Engineer: The target is a bacterial reactive intermediate/imine deaminase: MTTIEHLNSGKILPSTLPFSEAVKVGDTIYLSGQIGNIPGLLTLREGGIAAETGQMMENIRTSLEAHGCTMADLVKCTVFLRDMAEWASFNEVYQTYFEKGRYPARSALGSSGLAFDARVEMECIAVSPPR

The starting minibinder is: NAEKEAKAAYREVIDILKRRGLSEEEAQEAFSRKLSKRTKGGPIPPEAQPLLLMFEAERRGISAAQLGRELIEDWEAEQ

Co-folded model of the target and the binder:
């Protein structure tokens, strides 16, 4: 029987919102999209795309670690940018969170807008490794 | 603010490594290697190095200046 667990660390956003931080199905973890908010607040990290990307990646790392995974367990990322002109600047920070040659599969696309007027949002899929 | 403190700490680390005989580029590479080891991430381009110093210091609950000193110590231990 495949198990389904709704996971909420409470470390990034309140667990009272109408979505789970993550849902684990067997060994696969589906994370909600995350933005570059300061943990516990709905305020974005100031400093433009580089700062928001860094904070977002740290928020994703925190969420993964709260559920027994690391950034190395990511297999797929879907990136939503408010402005595709910021793609290169986004990548400069994004790439620092992965070992070269072990990047997750990825899509990146422009959007008409993101929650709280964020510059970037990313949703991820992780796979728990054998222990 | 945290960003200004991180930029100052970063500059100090680079300057110390240069006084130990490294070029600007070599100091940036050494910084990237030592910080990446602690973050378990990939190479950090120079433009992002102060920012990543800031985030790692925040994650560890220490100042950017303290983390910078630790990176220098890591480098010195390798020499």

Analyst: Every structure and outcome here is a computed prediction, untested by experiment.

Engineer: The starting design has no reliable placement on the target, so its contacts are unknown. Would glutamate in place of its Lys7 and arginine in place of Leu52 be expected to raise or lower binding?

Analyst: Raise it greatly, most likely, and this becomes the reference. Arg52, on the binder's third helix, forms a salt bridge with target Glu58, hydrogen-bonds to target Thr96 and rests against target Thr96 and Tyr97. Binder Glu7, on the first helix, makes no lasting contact, so arginine's reach and charge probably matter more.

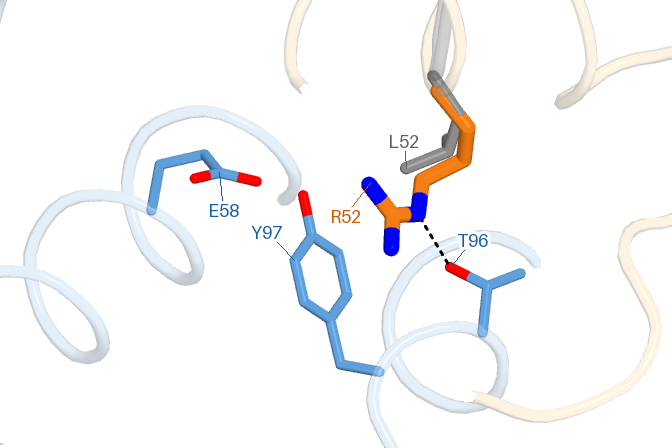
Arginine (orange) in place of Leu52 (gray), with target Glu58, Thr96 and Tyr97 (blue). Only one of the repeated predictions is pictured each time, with dashes for its possible hydrogen bonds; a bond that most other predictions lack is treated as absent in the text.

Engineer: On the third helix, Leu51 lies against target Ala50, Ala51 and Val93, and Phe55 against target Arg45, Gly54, Gln55 and Glu58. Is valine in place of Leu51 with histidine in place of Phe55 a gain, a loss or neutral?

Analyst: A large predicted loss. Valine only grazes leucine's partners and histidine loses target Arg45, although binder Ala48 now meets target Val93. Smaller side chains probably cover this patch less well.

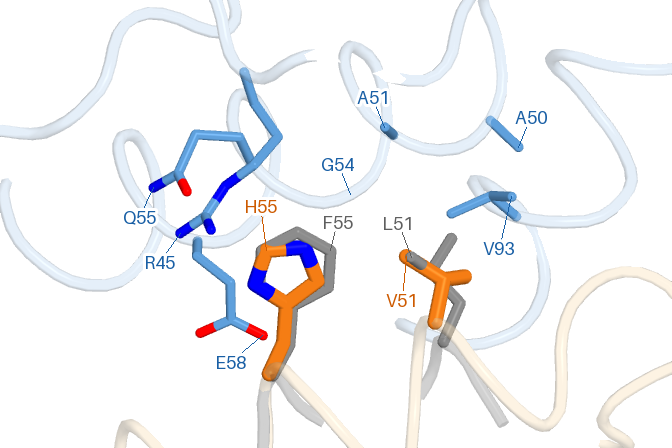
Valine and histidine in place of Leu51 and Phe55, with target Arg45, Ala50, Ala51, Gly54 and Val93.

Engineer: Binder Glu7 has no stable partner, and Glu47, on the third helix, sits near target Glu92. Would you keep or drop lysine in place of both Glu7 and Glu47?

Analyst: Keep it; predicted binding improves, making this the reference. The restored Lys7 stays out of contact and Lys47 just brushes target Glu92, so the likely benefit is relief of repulsion between two acids.

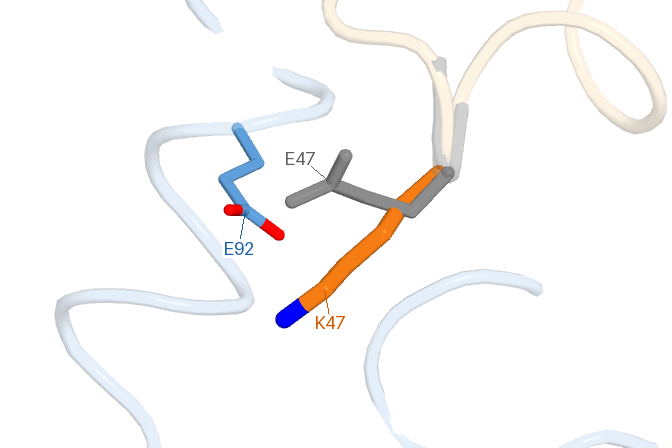
Lysine in place of Glu47, with target Glu92.

Engineer: Binder Arg59, a helical turn beyond Phe55, forms salt bridges with target Glu58 and Glu65 and hydrogen bonds with target Thr62 and the Glu58 backbone. Is serine in place of Phe55 with glutamine in place of Arg59 worth pursuing?

Analyst: No, it is predicted to bind far worse, with no dependable pose. Losing the ring's packing and the positive charge together could explain that.

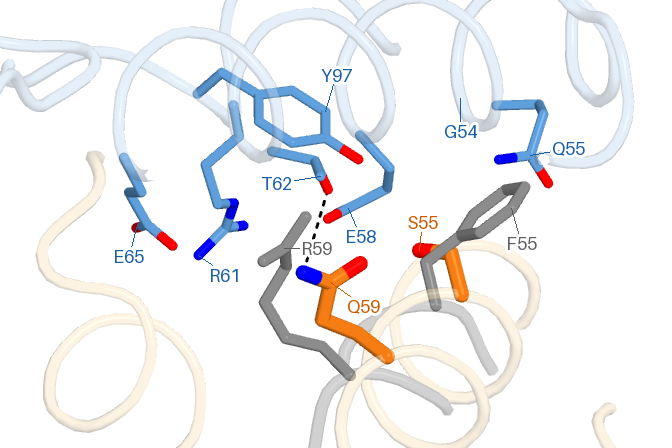
Serine and glutamine in place of Phe55 and Arg59, with target Gly54, Glu58, Thr62 and Glu65.

Engineer: How is binding affected by alanine in place of Lys34 and lysine in place of Glu73? They sit on the binder's second and fourth helices, without steady target partners.

Analyst: It isn't, really, in the predictions, so the reference stays. Neither new residue engages the target, which probably explains the tolerance.

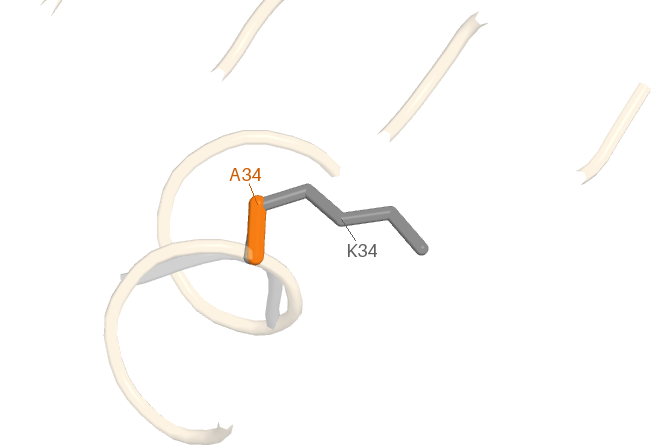
Alanine in place of Lys34, with no target residue close enough to draw.

Engineer: Binder loop residue Lys40 skims target Phe98 and Glu99, while Phe55 covers the patch around target Gly54. Would glutamate in place of Lys40 and asparagine in place of Phe55 raise or lower binding?

Analyst: Lower it sharply, the predictions say, leaving no clear placement. Asparagine probably cannot supply the ring's broad nonpolar surface, and the new acid may repel target Glu99.

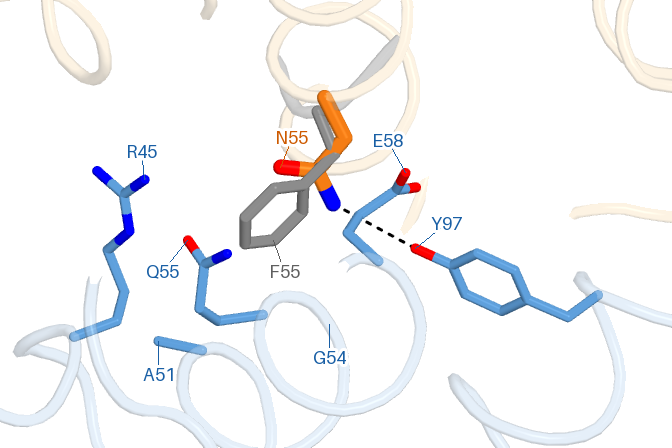
Asparagine in place of Phe55, with target Arg45, Gly54, Gln55 and Glu58.

Engineer: Take alanine in place of Lys34, isoleucine in place of Arg52, glutamate in place of Gln66 and leucine in place of Ile72. Only Arg52 engages the target, at Glu58, Thr96 and Tyr97. Gain, loss or neutral?

Analyst: A large computed loss. Isoleucine still leans on target Thr96 and Tyr97 but makes no salt bridge or hydrogen bonds there. Binder Glu56 also loses its bridge to target Arg61, and binder Arg59 its bond to the target backbone. The other replacements remain out of contact, suggesting that packing alone is insufficient at position 52.

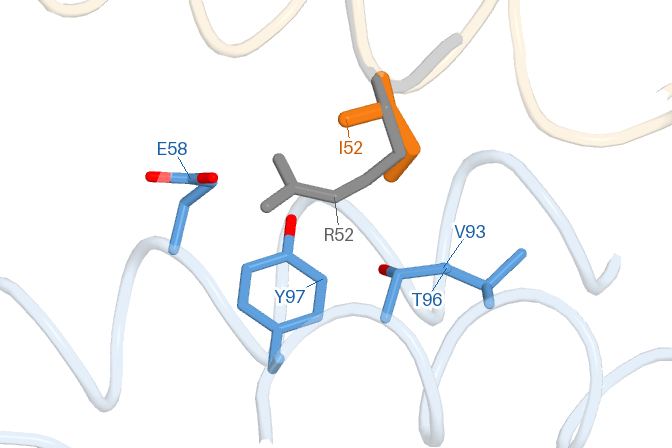
Isoleucine in place of Arg52, with target Glu58, Val93, Thr96 and Tyr97.

Engineer: At two of those binder positions, would you keep or drop isoleucine in place of Lys34 and proline in place of Arg52?

Analyst: Drop it; modelled binding suffers badly, and no convincing pose emerges. Proline removes arginine's polar contacts and probably distorts the third helix too.

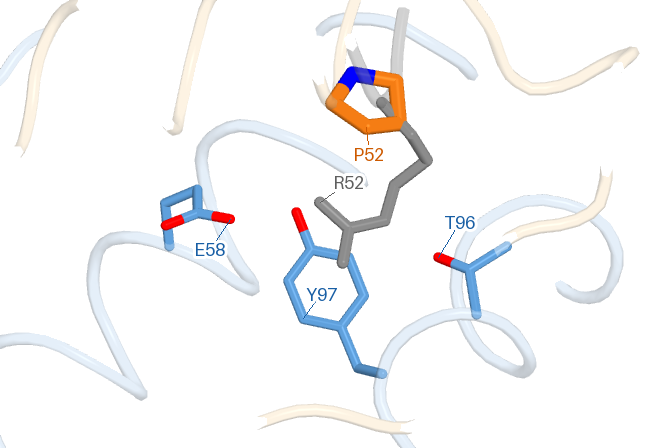
Proline in place of Arg52, with target Glu58, Thr96 and Tyr97.

Engineer: The binder's own Glu58 forms a salt bridge with target Arg45, which Phe55 also touches. Is asparagine in place of Phe55 with aspartate in place of Glu58 worth pursuing?

Analyst: No, expected binding is much worse, and the placement becomes uncertain. The shorter acid may not reach target Arg45, though losing the ring could be enough by itself.

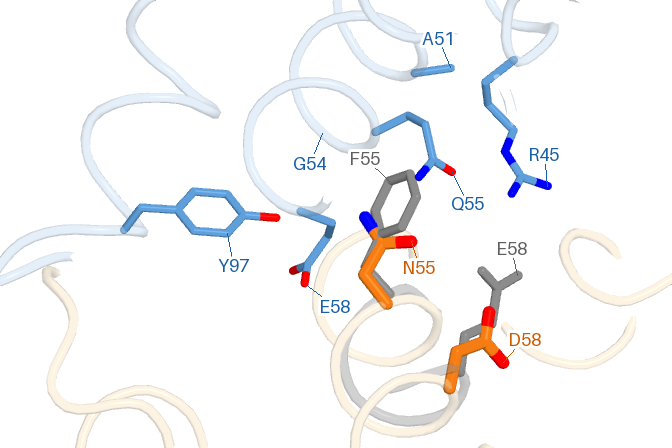
Asparagine and aspartate in place of binder Phe55 and Glu58, with target Arg45, Gly54 and Gln55.

Engineer: Binder Glu56 pairs with target Arg61 but lies near the like-charged target Glu58, and Lys40 skims the target's loop. How is binding affected by histidine in place of Lys40 and aspartate in place of Glu56?

Analyst: Hardly at all, as modelled, and the reference stands. Histidine grazes target Glu99, and aspartate loses the pairing with target Arg61. Binder Arg52 trades its salt bridge for a hydrogen bond to the backbone of target Thr96. That may compensate, or these two bridges may be dispensable.

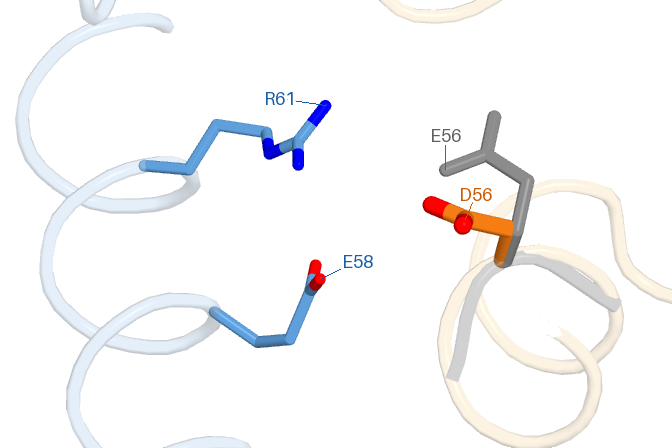
Aspartate in place of Glu56, with target Glu58 and Arg61.

Engineer: In the binder's loop, Gly42 makes backbone-to-backbone hydrogen bonds with target Thr96 and Phe98. Binder Met54 brushes target Arg45, beside the packing of Leu51 and Phe55. Would histidine in place of Gly42, phenylalanine in place of Leu51, isoleucine in place of Met54 and glutamine in place of Phe55 raise or lower binding?

Analyst: Lower it steeply, by prediction, with no trustworthy pose. Both the loop's fit and the helix's packing may be disturbed, and their shares cannot be separated.

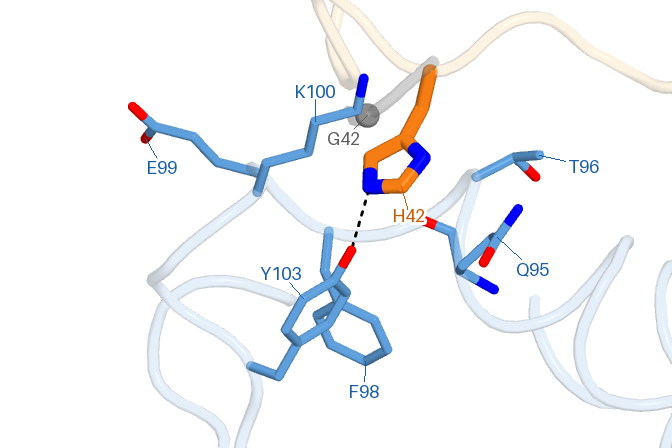
Histidine in place of Gly42, with target Gln95, Thr96 and Phe98.

Engineer: Binder loop residue Ile44 rests on target Thr96, and Glu56 pairs with target Arg61. How would you label serine in place of Ile44 with proline in place of Glu56?

Analyst: A heavy predicted loss, without a settled placement. Since aspartate at position 56 gives up the same salt bridge harmlessly, helix distortion or reduced loop packing is the likelier cause.

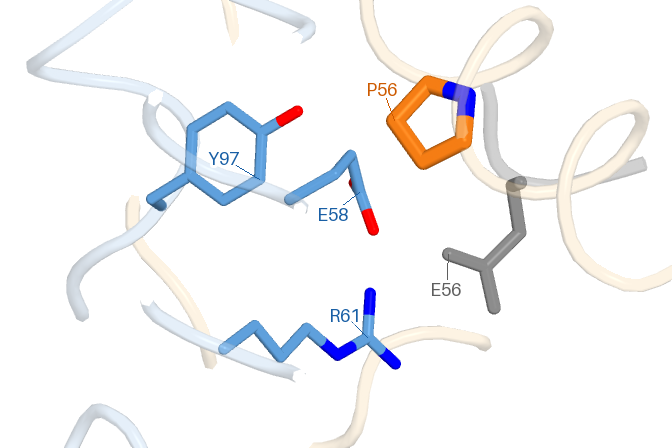
Proline in place of Glu56, overlaid on the reference pose, with target Glu58, Arg61 and Tyr97.

Engineer: Binder loop residue Pro45 lightly touches target Glu92, Gln95 and Thr96, while Leu51 sits against target Ala50 and Ala51. Keep or drop valine in place of Pro45 with alanine in place of Leu51?

Analyst: Drop it; computed binding suffers severely and the pose is unresolved. Alanine probably leaves a gap at the nonpolar patch, and the loop may loosen without proline.

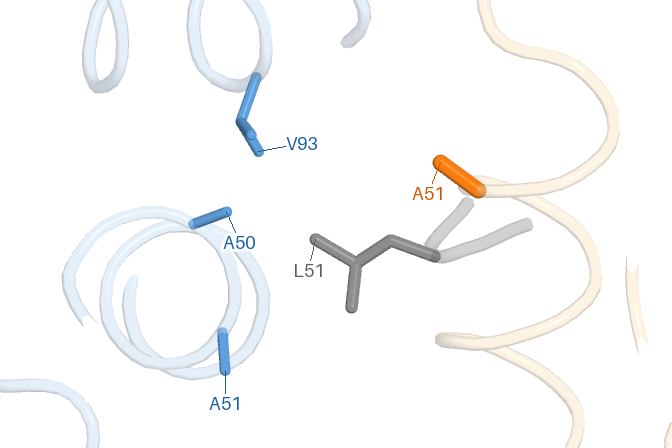
Alanine in place of Leu51, with target Ala50, Ala51 and Val93.

Engineer: Binder Glu3 grazes target Glu46, Thr39 has no steady partner, and Lys40 and Ile44 meet the target around Glu99 and Thr96. Is it worth pursuing asparagine in place of Glu3, tyrosine in place of Thr39, histidine in place of Lys40 and serine in place of Ile44?

Analyst: No, it is predicted to bind far worse. Asparagine is out of contact, tyrosine brushes target Arg61 and Thr96, histidine skims target Glu99, and serine still rests on target Thr96. These contacts don't explain so large a drop.

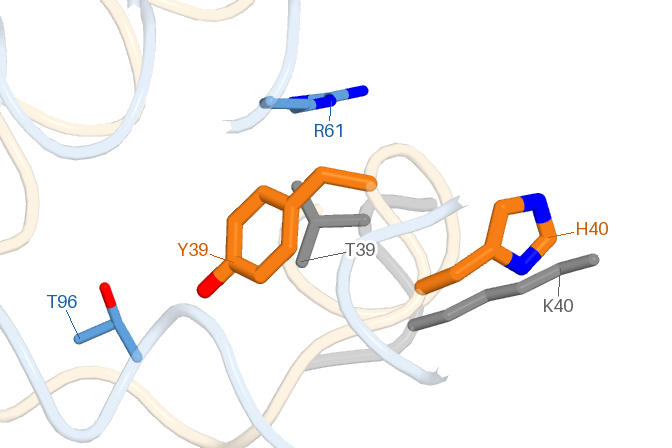
Tyrosine and histidine in place of Thr39 and Lys40, with target Arg61 and Thr96.

Engineer: How is binding affected by glutamate in place of the unengaged Thr39 and serine in place of Gly42, which bonds to the target's backbone?

Analyst: Very negatively, in the predictions, with no reliable pose. The close backbone approach may need glycine's small size and flexibility, though the added acid could contribute.

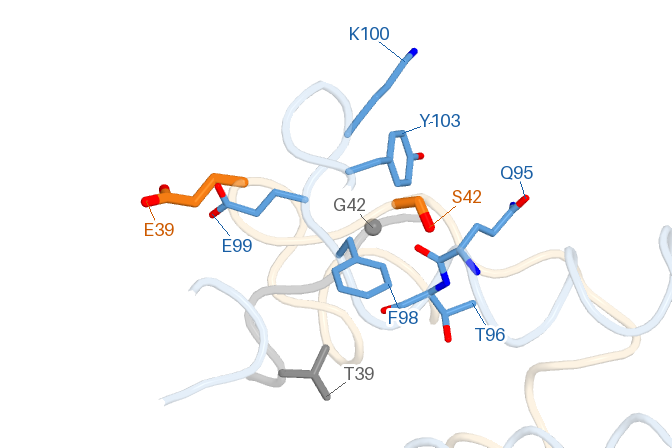
Glutamate and serine in place of Thr39 and Gly42, overlaid on the reference pose, with target Thr96, Phe98 and Glu99.

Engineer: Consider alanine in place of Lys34, serine in place of Thr39, tyrosine in place of Pro43 and glutamate in place of Ala65. Only Pro43, in the binder's loop, reaches the target, grazing Gln95 and Thr96. Would binding rise or fall?

Analyst: It is expected to rise, and this becomes the reference. Tyrosine keeps those light contacts, serine brushes target Arg61, and binder Ala34 and Glu65 stay unengaged. Binder Pro45 now settles against target Gln95, so the loop may sit better, but no single replacement can take the credit.

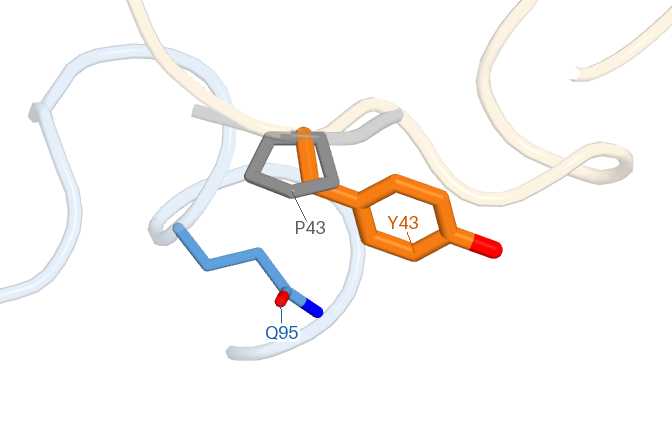
Tyrosine in place of Pro43, with target Gln95.

Engineer: Binder Glu56 pairs with target Arg61, and Arg59 with target Glu58 and Glu65. Is aspartate in place of Glu56 with proline in place of Arg59 a gain, a loss or neutral?

Analyst: A large modelled loss, with no clear placement. Aspartate is tolerated in an earlier design, which points to proline removing arginine's network and perhaps bending the helix.

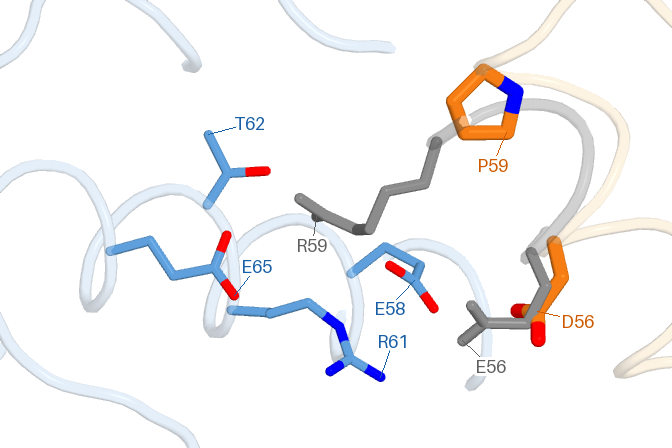
Aspartate and proline in place of Glu56 and Arg59, with target Glu58, Arg61, Thr62 and Glu65.

Engineer: Keep or drop valine in place of Gly42, tryptophan in place of Arg52, tyrosine in place of Phe55 and leucine in place of Glu56? Their target partners include Phe98, Tyr97, Gly54 and Arg61, respectively.

Analyst: Drop it; predicted binding suffers greatly, and no credible pose remains. Added bulk and lost polar contacts are both plausible causes, so tyrosine's own effect is unknown.

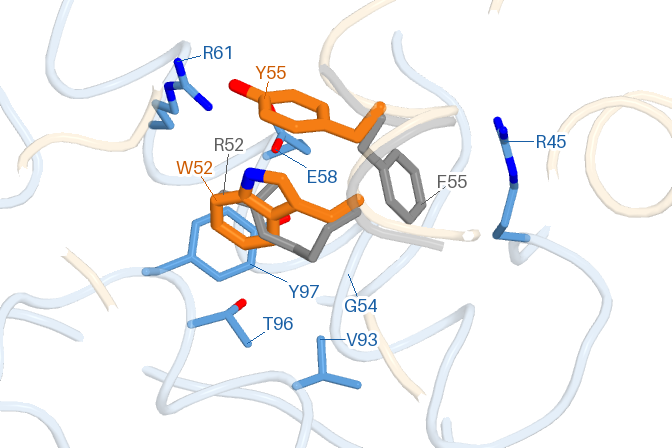
Tryptophan and tyrosine in place of Arg52 and Phe55, overlaid on the reference pose, with target Gly54, Glu58, Thr96 and Tyr97.

Engineer: Which design is best overall?

Analyst: The one carrying Ala34, Ser39, Tyr43, Lys47, Arg52 and Glu65. It is predicted to bind far better than the start, with a confidently modelled interface: NAEKEAKAAYREVIDILKRRGLSEEEAQEAFSRALSKRSKGGYIPPKAQPLRLMFEAERRGISAEQLGRELIEDWEAEQ

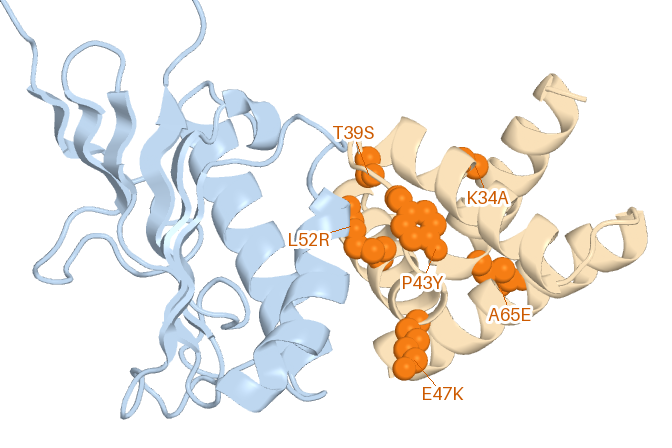
The final complex, with the target pale blue, the binder pale orange and side chains that differ from the start as orange spheres.

Engineer: What does this target want from a binder?

Analyst: The predictions favor a helix that combines nonpolar packing with long, charged side chains. Leucine at 51 covers target Ala50, Ala51 and Val93, and phenylalanine at 55 lies over target Gly54. Arginine at 52 reaches target Glu58, Thr96 and Tyr97, and arginine at 59 reaches target Glu58, Thr62 and Glu65. Binder Glu58 complements target Arg45, while lysine at 47 seems to suit target Glu92 better than an acid does. In the binder's loop, they favor glycine at 42 for backbone hydrogen bonds, with Ile44 and Pro45 supplying packing.

They argue against proline at binder positions 52, 56 and 59, small or polar residues at 55, resizing Leu51, giving up either arginine and adding a side chain at 42. Because every design combines replacements, each of these preferences remains an inference.